The target is a thioesterase superfamily protein from Desulfurispirillum indicum.

Target sequence: MPSSTFSIILTVRDYECDFQGIVNNAVYMNYLEHARHEFVKSRGLDVVKLAQENINLVLVKAEIEYRASLRSGDTFRVSVHMEPISRVRFLFVQQIHRQSDGKLIIDACMTGASIDEYGKPKAFDEITALLVRDSCQPDPEA

Starting nanobody, numbered sequentially along the chain: QVQLVESGGGLVQAEGSLRLSCLVSGDVSSDYTMGWYRQAPGKQREFVARIRGSGRTHYADSVRGRFTISKDNSKKTLYLQMGSLQPEDTAVYYCRLLAYYDYWGQGTQVTVSS

This is the structural model for those sequences.
């Protein structure tokens, strides 16, 4: 059976669309970010609580391919797969698929960095733990 | 049903070359991102190379310049050309298709002797 990757389902709202009736290109960044926050929460972590503890995961590079458009009322899936780049940098491979036909809408590679309260790169066990809790990966405590 | 079947692994001497293939069976668009991952004994699975629907490629730093990912949509086949192989490249290599579902192949063993 195929493995599943973390994902959320969202629906396009009217005000997210431009004058042409399609989702504004910048709004896709919001969908991708929301999905990353939900991913972190699904692993038992809250980005607000992490920030309060001076543990920050910030976006340092975004690479987005716009393959097709979404329209008001479309339902879509946003996936999140996390990979290490280094001890303090992480790649989020994310895709957006329209639910009605499975069409690829967005193909994205988002680079994050873990930083302390001074903005200095720092490794955190909480962030590293996210890497081994993917549905396709062994439980890190097994 | 979508399935991924890797082939082309084997034993090779250091500095040698191999080409891995991944045949995609089933009804799936060629627009989806595909990639190669590998897992050495006792290690976590790691990214090797990725090719997007547009043809844009990414490589792990450890393989950049030595490996080339490509695909042939007419044959529904993903390739990994591996050159200048080193013992550290020894691993099971997995094909991945990141579609609506996340599909993985069963893997093919690559062993590089010193």
């Amino acid at each position: 059976m195929p493995s599943s990757t973390f994902s959320i389902i969202l629906t396009v709202r009217d005000y997210e669309c431009d004058f042409q009736g399609i989702v504004n290109n910048a709004v896709y960044m919001n969908y991708l970010e929301h999905a990353r926050h939900e991913f972190v929460k699904s692993r038992g972590l809250d980005v607000v609580k992490l920030a309060q503890e001076n543990i920050n995961l910030v976006l340092v590079k975004a690479e987005i391919e716009y393959r097709a458009s979404l329209r008001s009322g479309d339902t879509f899936r946003v996936s999140v797969h996390m990979e290490p780049i280094s001890r303090v940098r992480f790649l989020f491979v994310q895709q957006i698929h329209r639910q009605s036909d499975g069409k690829l809408i967005i193909d994205a590679c988002m680079t994050g960095a873990s930083i302390d309260e001074y903005g200095k790169p720092k490794a955190f066990d909480e962030i590293t733990a996210l890497l081994v809790r993917d549905s396709c990966q062994p439980d890190p405590e097994a | 049903q979508v399935q991924l079947v890797e082939s082309g692994g084997g034993l090779v001497q250091a500095e040698g070359s191999l080409r891995l293939s991944c045949l995609v069976s089933g009804d799936v668009s060629s627009d989806y991102t595909m990639g190669w991952y590998r897992q050495a004994p006792g290690k976590q699975r790691e990214f090797v190379a990725r090719i997007r629907g547009s043809g844009r490629t990414h490589y792990a730093d450890s393989v950049r310049g030595r490996f080339t990912i490509s695909k042939d949509n007419s044959k529904k086949t993903l390739y990994l050309q591996m050159g200048s192989l080193q013992p550290e490249d020894t691993a099971v290599y997995y094909c991945r298709l990141l579609a609506y579902y996340d599909y993985w192949g069963q893997g093919t063993q690559v062993t590089v002797s010193s």

Every complex described here is a computer model, and every binding outcome is a prediction rather than a measurement.

## Candidate 1: position 52

Mutating arginine 52 to phenylalanine in the binder's CDR2 lowers predicted affinity. The arginine forms a salt bridge with the target's Asp107 and lies against both that residue and Cys109. Phenylalanine is rigid and uncharged, so it may be a poor neighbor for the aspartate, though the mutant cannot be placed reliably enough to tell. The starting nanobody remains the working design.

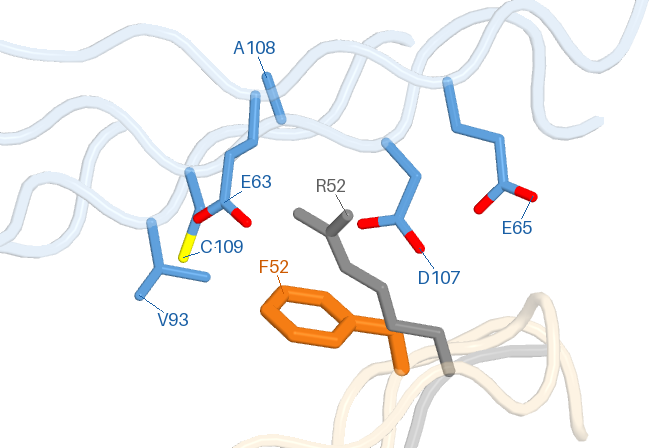
Arginine 52 to phenylalanine near the target's Asp107 and Cys109, with the old side chain in gray, the new one in orange and target residues in blue. Only one of the repeated predictions is pictured each time, with dashes for its possible hydrogen bonds; the description keeps to bonds found in a majority of the models.

## Candidate 2: positions 96 and 98

This candidate changes arginine 96 to tyrosine and leucine 98 to phenylalanine, both in CDR3. Predicted affinity is lower. In the working design, Arg96 rests on the target's His81 and hydrogen bonds to it, while the backbone of Leu98 bonds to the target's Gln95. The new rings might crowd this patch, but their positions are uncertain and neither can be blamed alone.

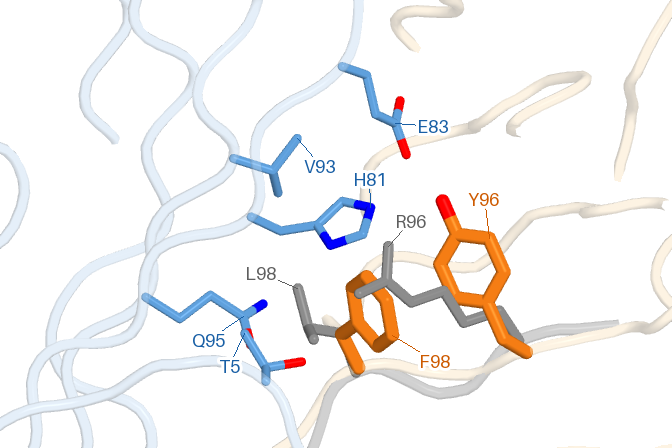
Arginine 96 to tyrosine and leucine 98 to phenylalanine, near the target's His81, Glu83 and Gln95.

## Candidate 3: positions 98 and 101

With leucine 98 to asparagine and tyrosine 101 to glycine in CDR3, predicted affinity falls. Asparagine makes a greasy position polar, and glycine removes the ring that sits against the target's Pro2. Aromatic rings pair well with proline, so that loss could matter, but the model settles on no dependable arrangement to check.

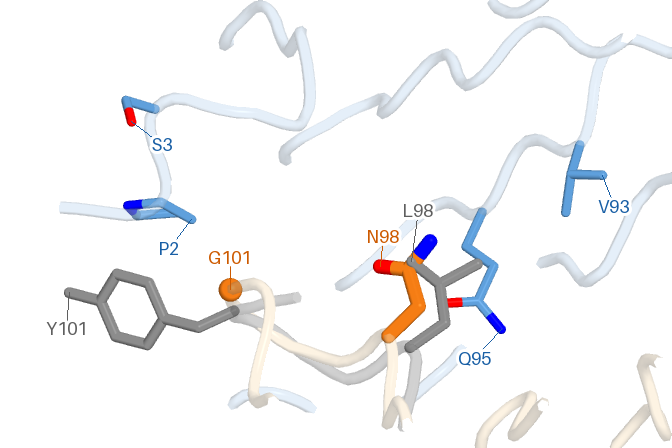
Leucine 98 to asparagine and tyrosine 101 to glycine, with the target's Pro2, Ser3 and Gln95.

## Candidate 4: position 103

Tyrosine 103 to valine, at the end of CDR3, gives lower predicted affinity. This tyrosine also leans on the target's Pro2. Valine is much shorter and probably cannot cover the proline as well, although how this mutant docks is unclear.

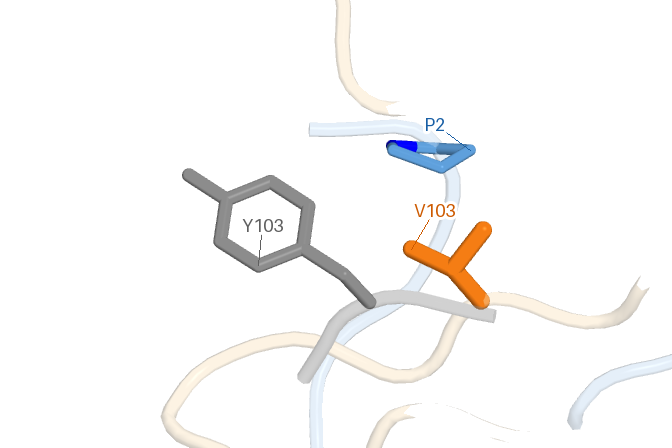
Tyrosine 103 to valine beside the target's Pro2.

## Candidate 5: positions 100 and 101

Next come tyrosine 100 to tryptophan and tyrosine 101 to phenylalanine in CDR3, and predicted affinity is lower. The binder's Tyr100 lies along the target's Arg77 and hydrogen bonds to Arg77 and Gln99, while Tyr101 touches the target's Pro2. Both replacements stay aromatic but lack the hydroxyl. With no trustworthy complex for the mutant, lost bonding and extra bulk are both possible causes.

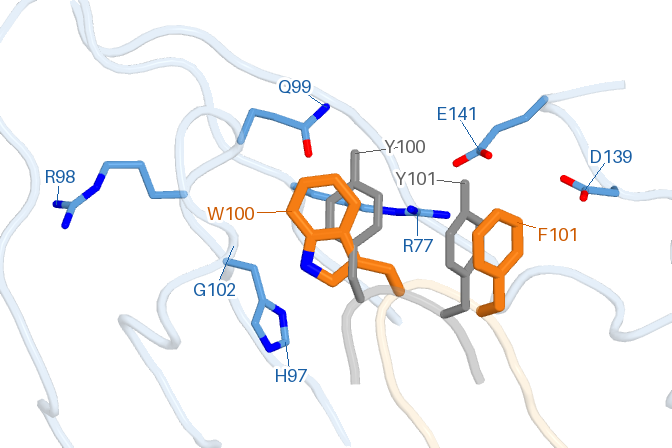
Tyrosine 100 to tryptophan and tyrosine 101 to phenylalanine, with the target's Arg77, His97 and Gln99.

## Candidate 6: positions 52 and 96

Predicted affinity drops when arginine 52 to methionine is paired with arginine 96 to glycine. Methionine is long and flexible but cannot form the salt bridge to the target's Asp107, and glycine has no side chain to offer the target's His81. Either could hurt, and the mutant's binding mode is unresolved.

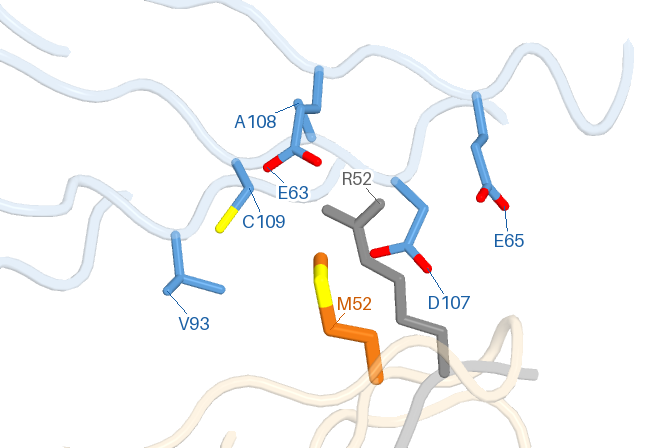
Arginine 52 to methionine, near the target's Val93, Asp107 and Cys109.

## Candidate 7: positions 31 and 52

Aspartate 31 to glycine in CDR1, together with arginine 52 to lysine, lowers predicted affinity. Glycine gives up a salt bridge to the target's Arg67. Lysine keeps a positive charge for the target's Asp107, but that is not enough in this pairing. The new contacts cannot be read with confidence, and the starting nanobody is still the working design.

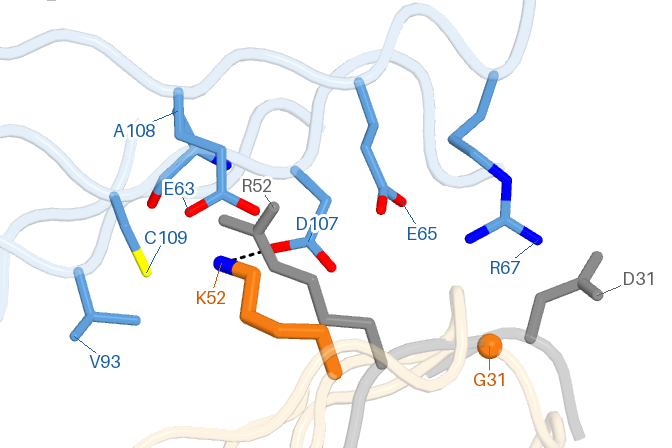
Aspartate 31 to glycine and arginine 52 to lysine, with the target's Arg67, Asp107 and Cys109.

## Candidate 8: positions 52 and 99

This candidate combines arginine 52 to threonine with alanine 99 to glycine in CDR3. Predicted affinity is much higher, and it becomes the working design.

Threonine gives up the salt bridge and only grazes the target's Asp107 and Cys109. Where Ala99 merely brushed the target's Gln95 and His97, Gly99 makes a backbone hydrogen bond to the target's Thr5.

The whole nanobody also shifts. Its Thr33 meets the target's Val93, and the backbone of its Gly53 bonds to Asp107. The binder's Ser54 trades a hydrogen bond with the target's Glu65 for packing, and its Arg56 loses a salt bridge to the target's Glu63. Smaller side chains plausibly let the loops settle into a better fit, but the two mutations arrive together and neither can claim the gain alone.

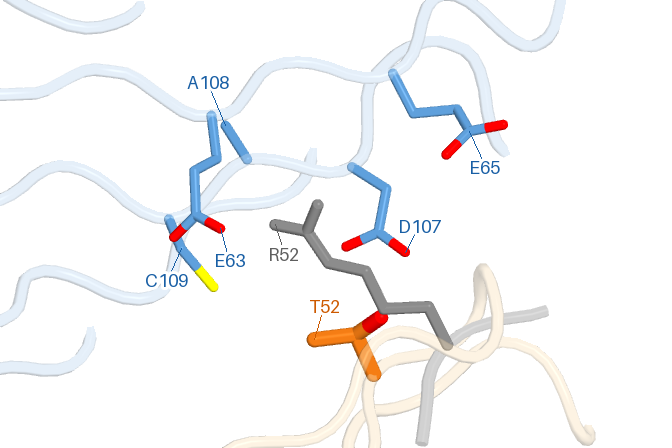
Arginine 52 to threonine, near the target's Glu65, Asp107 and Cys109.

## Candidate 9: position 56

Changing arginine 56 to leucine in CDR2 raises predicted affinity. In the shifted complex, the arginine forms a salt bridge with the target's Glu65. Leucine instead nestles against the target's Glu63 and Cys109, and the binder's His58 gains contact with the target's Leu91. Exposed salt bridges compete with water, so covering nonpolar surface may be worth more here. Leu56 joins the working design.

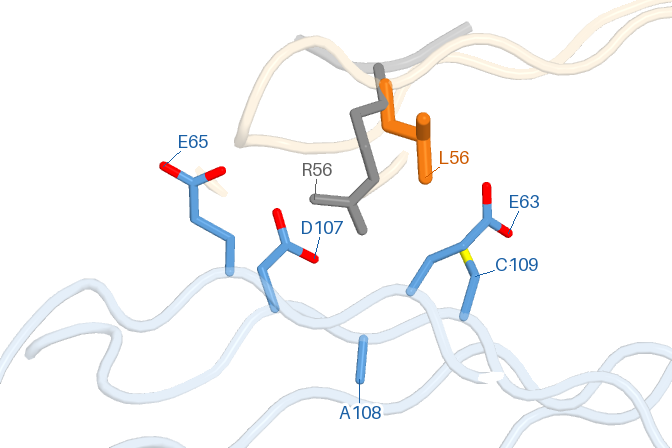
Arginine 56 to leucine, with the target's Glu63, Glu65 and Cys109.

## Candidate 10: position 50

Predicted affinity is higher with arginine 50 to methionine, also in CDR2. The arginine pairs with the target's Glu83 while lying across Leu91 and Val93. Methionine drops the salt bridge but keeps that packing, and an uncharged chain likely suits those hydrophobic residues better.

Nearby, the binder's Tyr37 gains a hydrogen bond to the target's His81, Phe47 settles against the target's Glu83, and Thr52 now bonds to the target's Asp107. The working design takes on Met50.

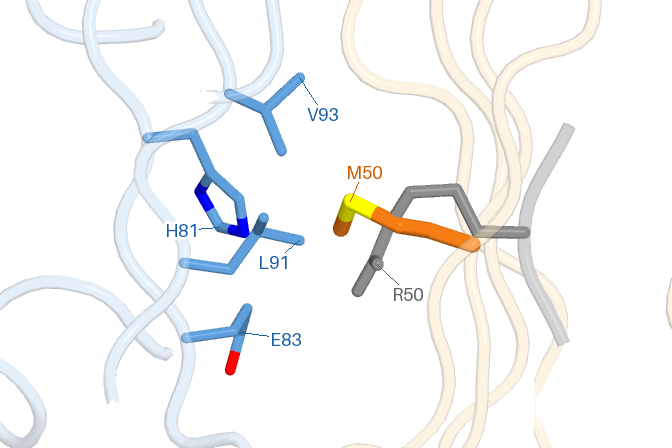
Arginine 50 to methionine, among the target's Glu83, Leu91 and Val93.

## Candidate 11: positions 52 and 98

Threonine 52 to phenylalanine plus leucine 98 to valine gives much lower predicted affinity. The ring presses against the target's Val93, Asp107 and Cys109 but cannot keep threonine's hydrogen bond to Asp107. Valine retains leucine's contact with the target's His81 and adds a backbone bond to Gln95.

The nanobody moves. Its Thr33 bonds to the target's Asp107, and its Tyr100 reaches the target's His97 and Gln99. However, CDR1 loses ground: Asp31 lets go of the target's Gln95 and Leu104, and Tyr32 leaves His97. The bulky ring is the likelier cause, since phenylalanine alone also hurts in candidate 1. Neither mutation is kept.

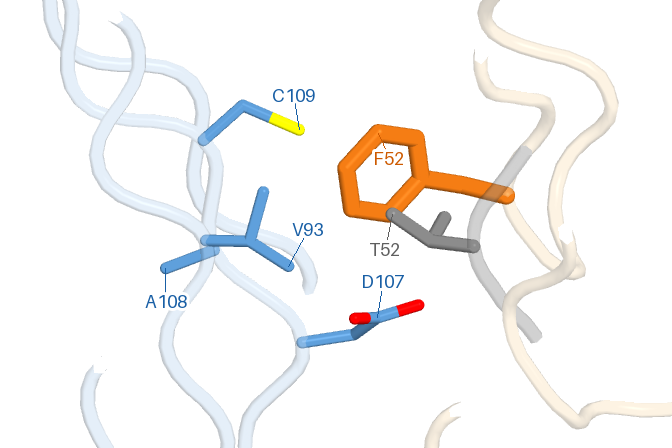
Threonine 52 to phenylalanine, with the target's Val93, Asp107 and Cys109.

## Candidate 12: positions 96 and 98

Here arginine 96 to glutamine accompanies leucine 98 to valine, and predicted affinity is lower. Arg96 hydrogen bonds to the target's His81 and, in the working design, forms a salt bridge with Glu83. The shorter, neutral glutamine keeps neither, hardly reaching the target's His81 and Arg133.

Valine holds on to His81 and also touches the target's Thr5, to which the binder's Asp102 gains a hydrogen bond. The binder's Tyr32 slips off the target's His97. The additions apparently do not cover the losses, and the working design stays as it is.

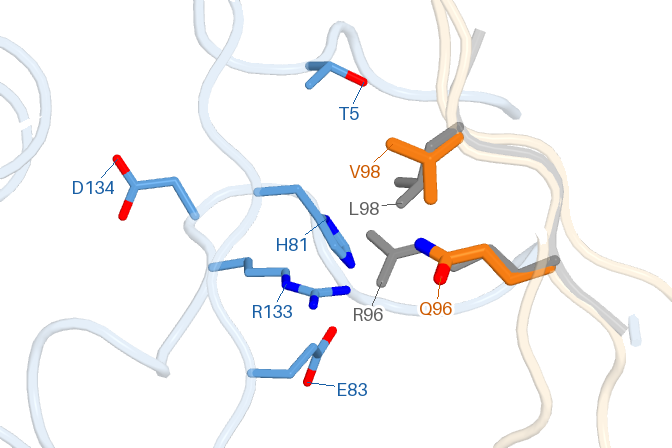
Arginine 96 to glutamine and leucine 98 to valine, near the target's Thr5, His81, Glu83 and Arg133.

## Candidate 13: position 30

Serine 30 to asparagine in CDR1 leaves predicted affinity about the same. Neither side chain makes lasting contact with the target, so swapping one small polar residue for another has little to act on. Serine stays.

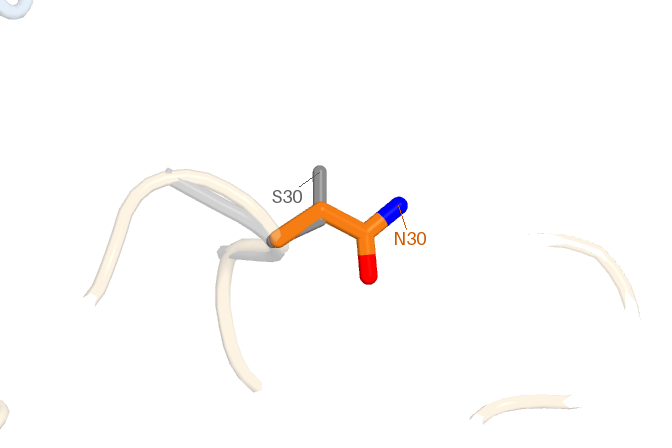
Serine 30 to asparagine, with no target residue close enough to draw.

## Candidate 14: position 98

On its own, leucine 98 to valine leaves predicted affinity essentially unchanged. Both branched, nonpolar side chains rest on the target's His81, and leucine is retained. This result suggests that the losses in candidates 11 and 12 come mainly from phenylalanine 52 and glutamine 96, respectively.

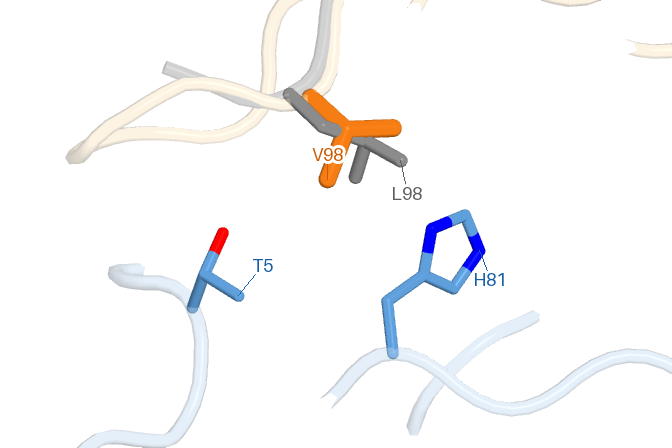
Leucine 98 to valine, beside the target's Thr5 and His81.

## Candidate 15: position 99

Mutating glycine 99 to tyrosine lowers predicted affinity. The backbone hydrogen bond to the target's Thr5 disappears, and the ring only skims the target's His97. The binder's Asp61 picks up contact with the target's Ser86, but Asp31 loses its salt bridge to the target's Arg67, and Tyr32 parts from His97. A large side chain here seems to disturb both CDR3 and CDR1, so glycine stays.

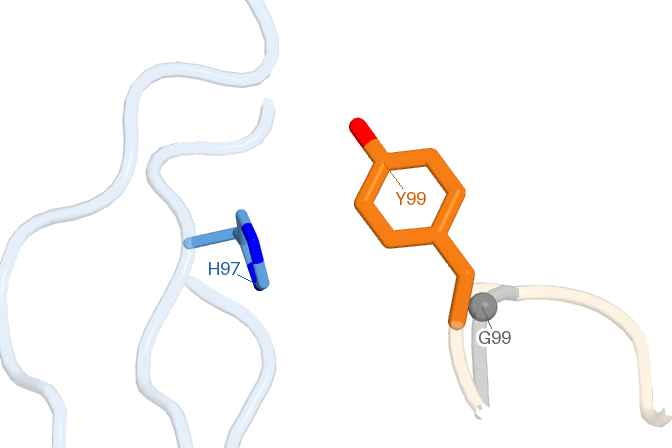
Glycine 99 to tyrosine, next to the target's His97.

## The resulting design

Candidate 10 is the best design overall, with a confidently modeled interface and much higher predicted affinity than the starting nanobody. It carries arginine 50 to methionine, arginine 52 to threonine, arginine 56 to leucine and alanine 99 to glycine.

Final sequence: QVQLVESGGGLVQAEGSLRLSCLVSGDVSSDYTMGWYRQAPGKQREFVAMITGSGLTHYADSVRGRFTISKDNSKKTLYLQMGSLQPEDTAVYYCRLLGYYDYWGQGTQVTVSS

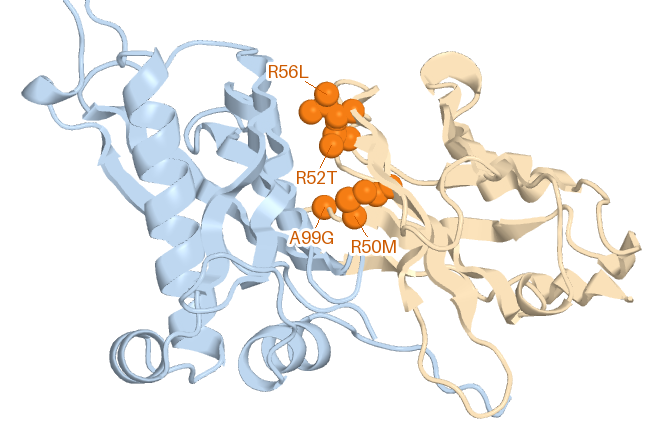
The whole final complex, with the target in pale blue, the binder in pale orange and side chains that differ from the start as orange spheres.

## What this target wants

In CDR2, the predictions favor uncharged side chains over the original arginines: methionine at 50 on the target's Leu91 and Val93, and leucine at 56 against the target's Glu63 and Cys109. At 52 they favor a small polar threonine, tested alongside Gly99, which joins the binder's Gly53 and Ser54 in hydrogen bonding to the target's Asp107.

Charge still appears useful elsewhere. The models favor keeping Arg96 for the target's His81 and Glu83, and Asp31 for the target's Arg67. They also favor Gly99, in a stretch of CDR3 whose backbone bonds to the target's Ser3 and Thr5, and the tyrosines at 100, 101 and 103, although Tyr103 has no clear contact in the final model. Position 98 accepts leucine or valine. Framework residues add support, with Tyr37 and Phe47 around the target's Glu83, and Arg45, Tyr94 and Trp104 near the target's Cys136 and Pro138.

The predictions argue against bulky rings at 52 or 99, replacing Arg96, and trimming the CDR3 tyrosines. Above all, they favor a close overall fit, even when it costs a salt bridge.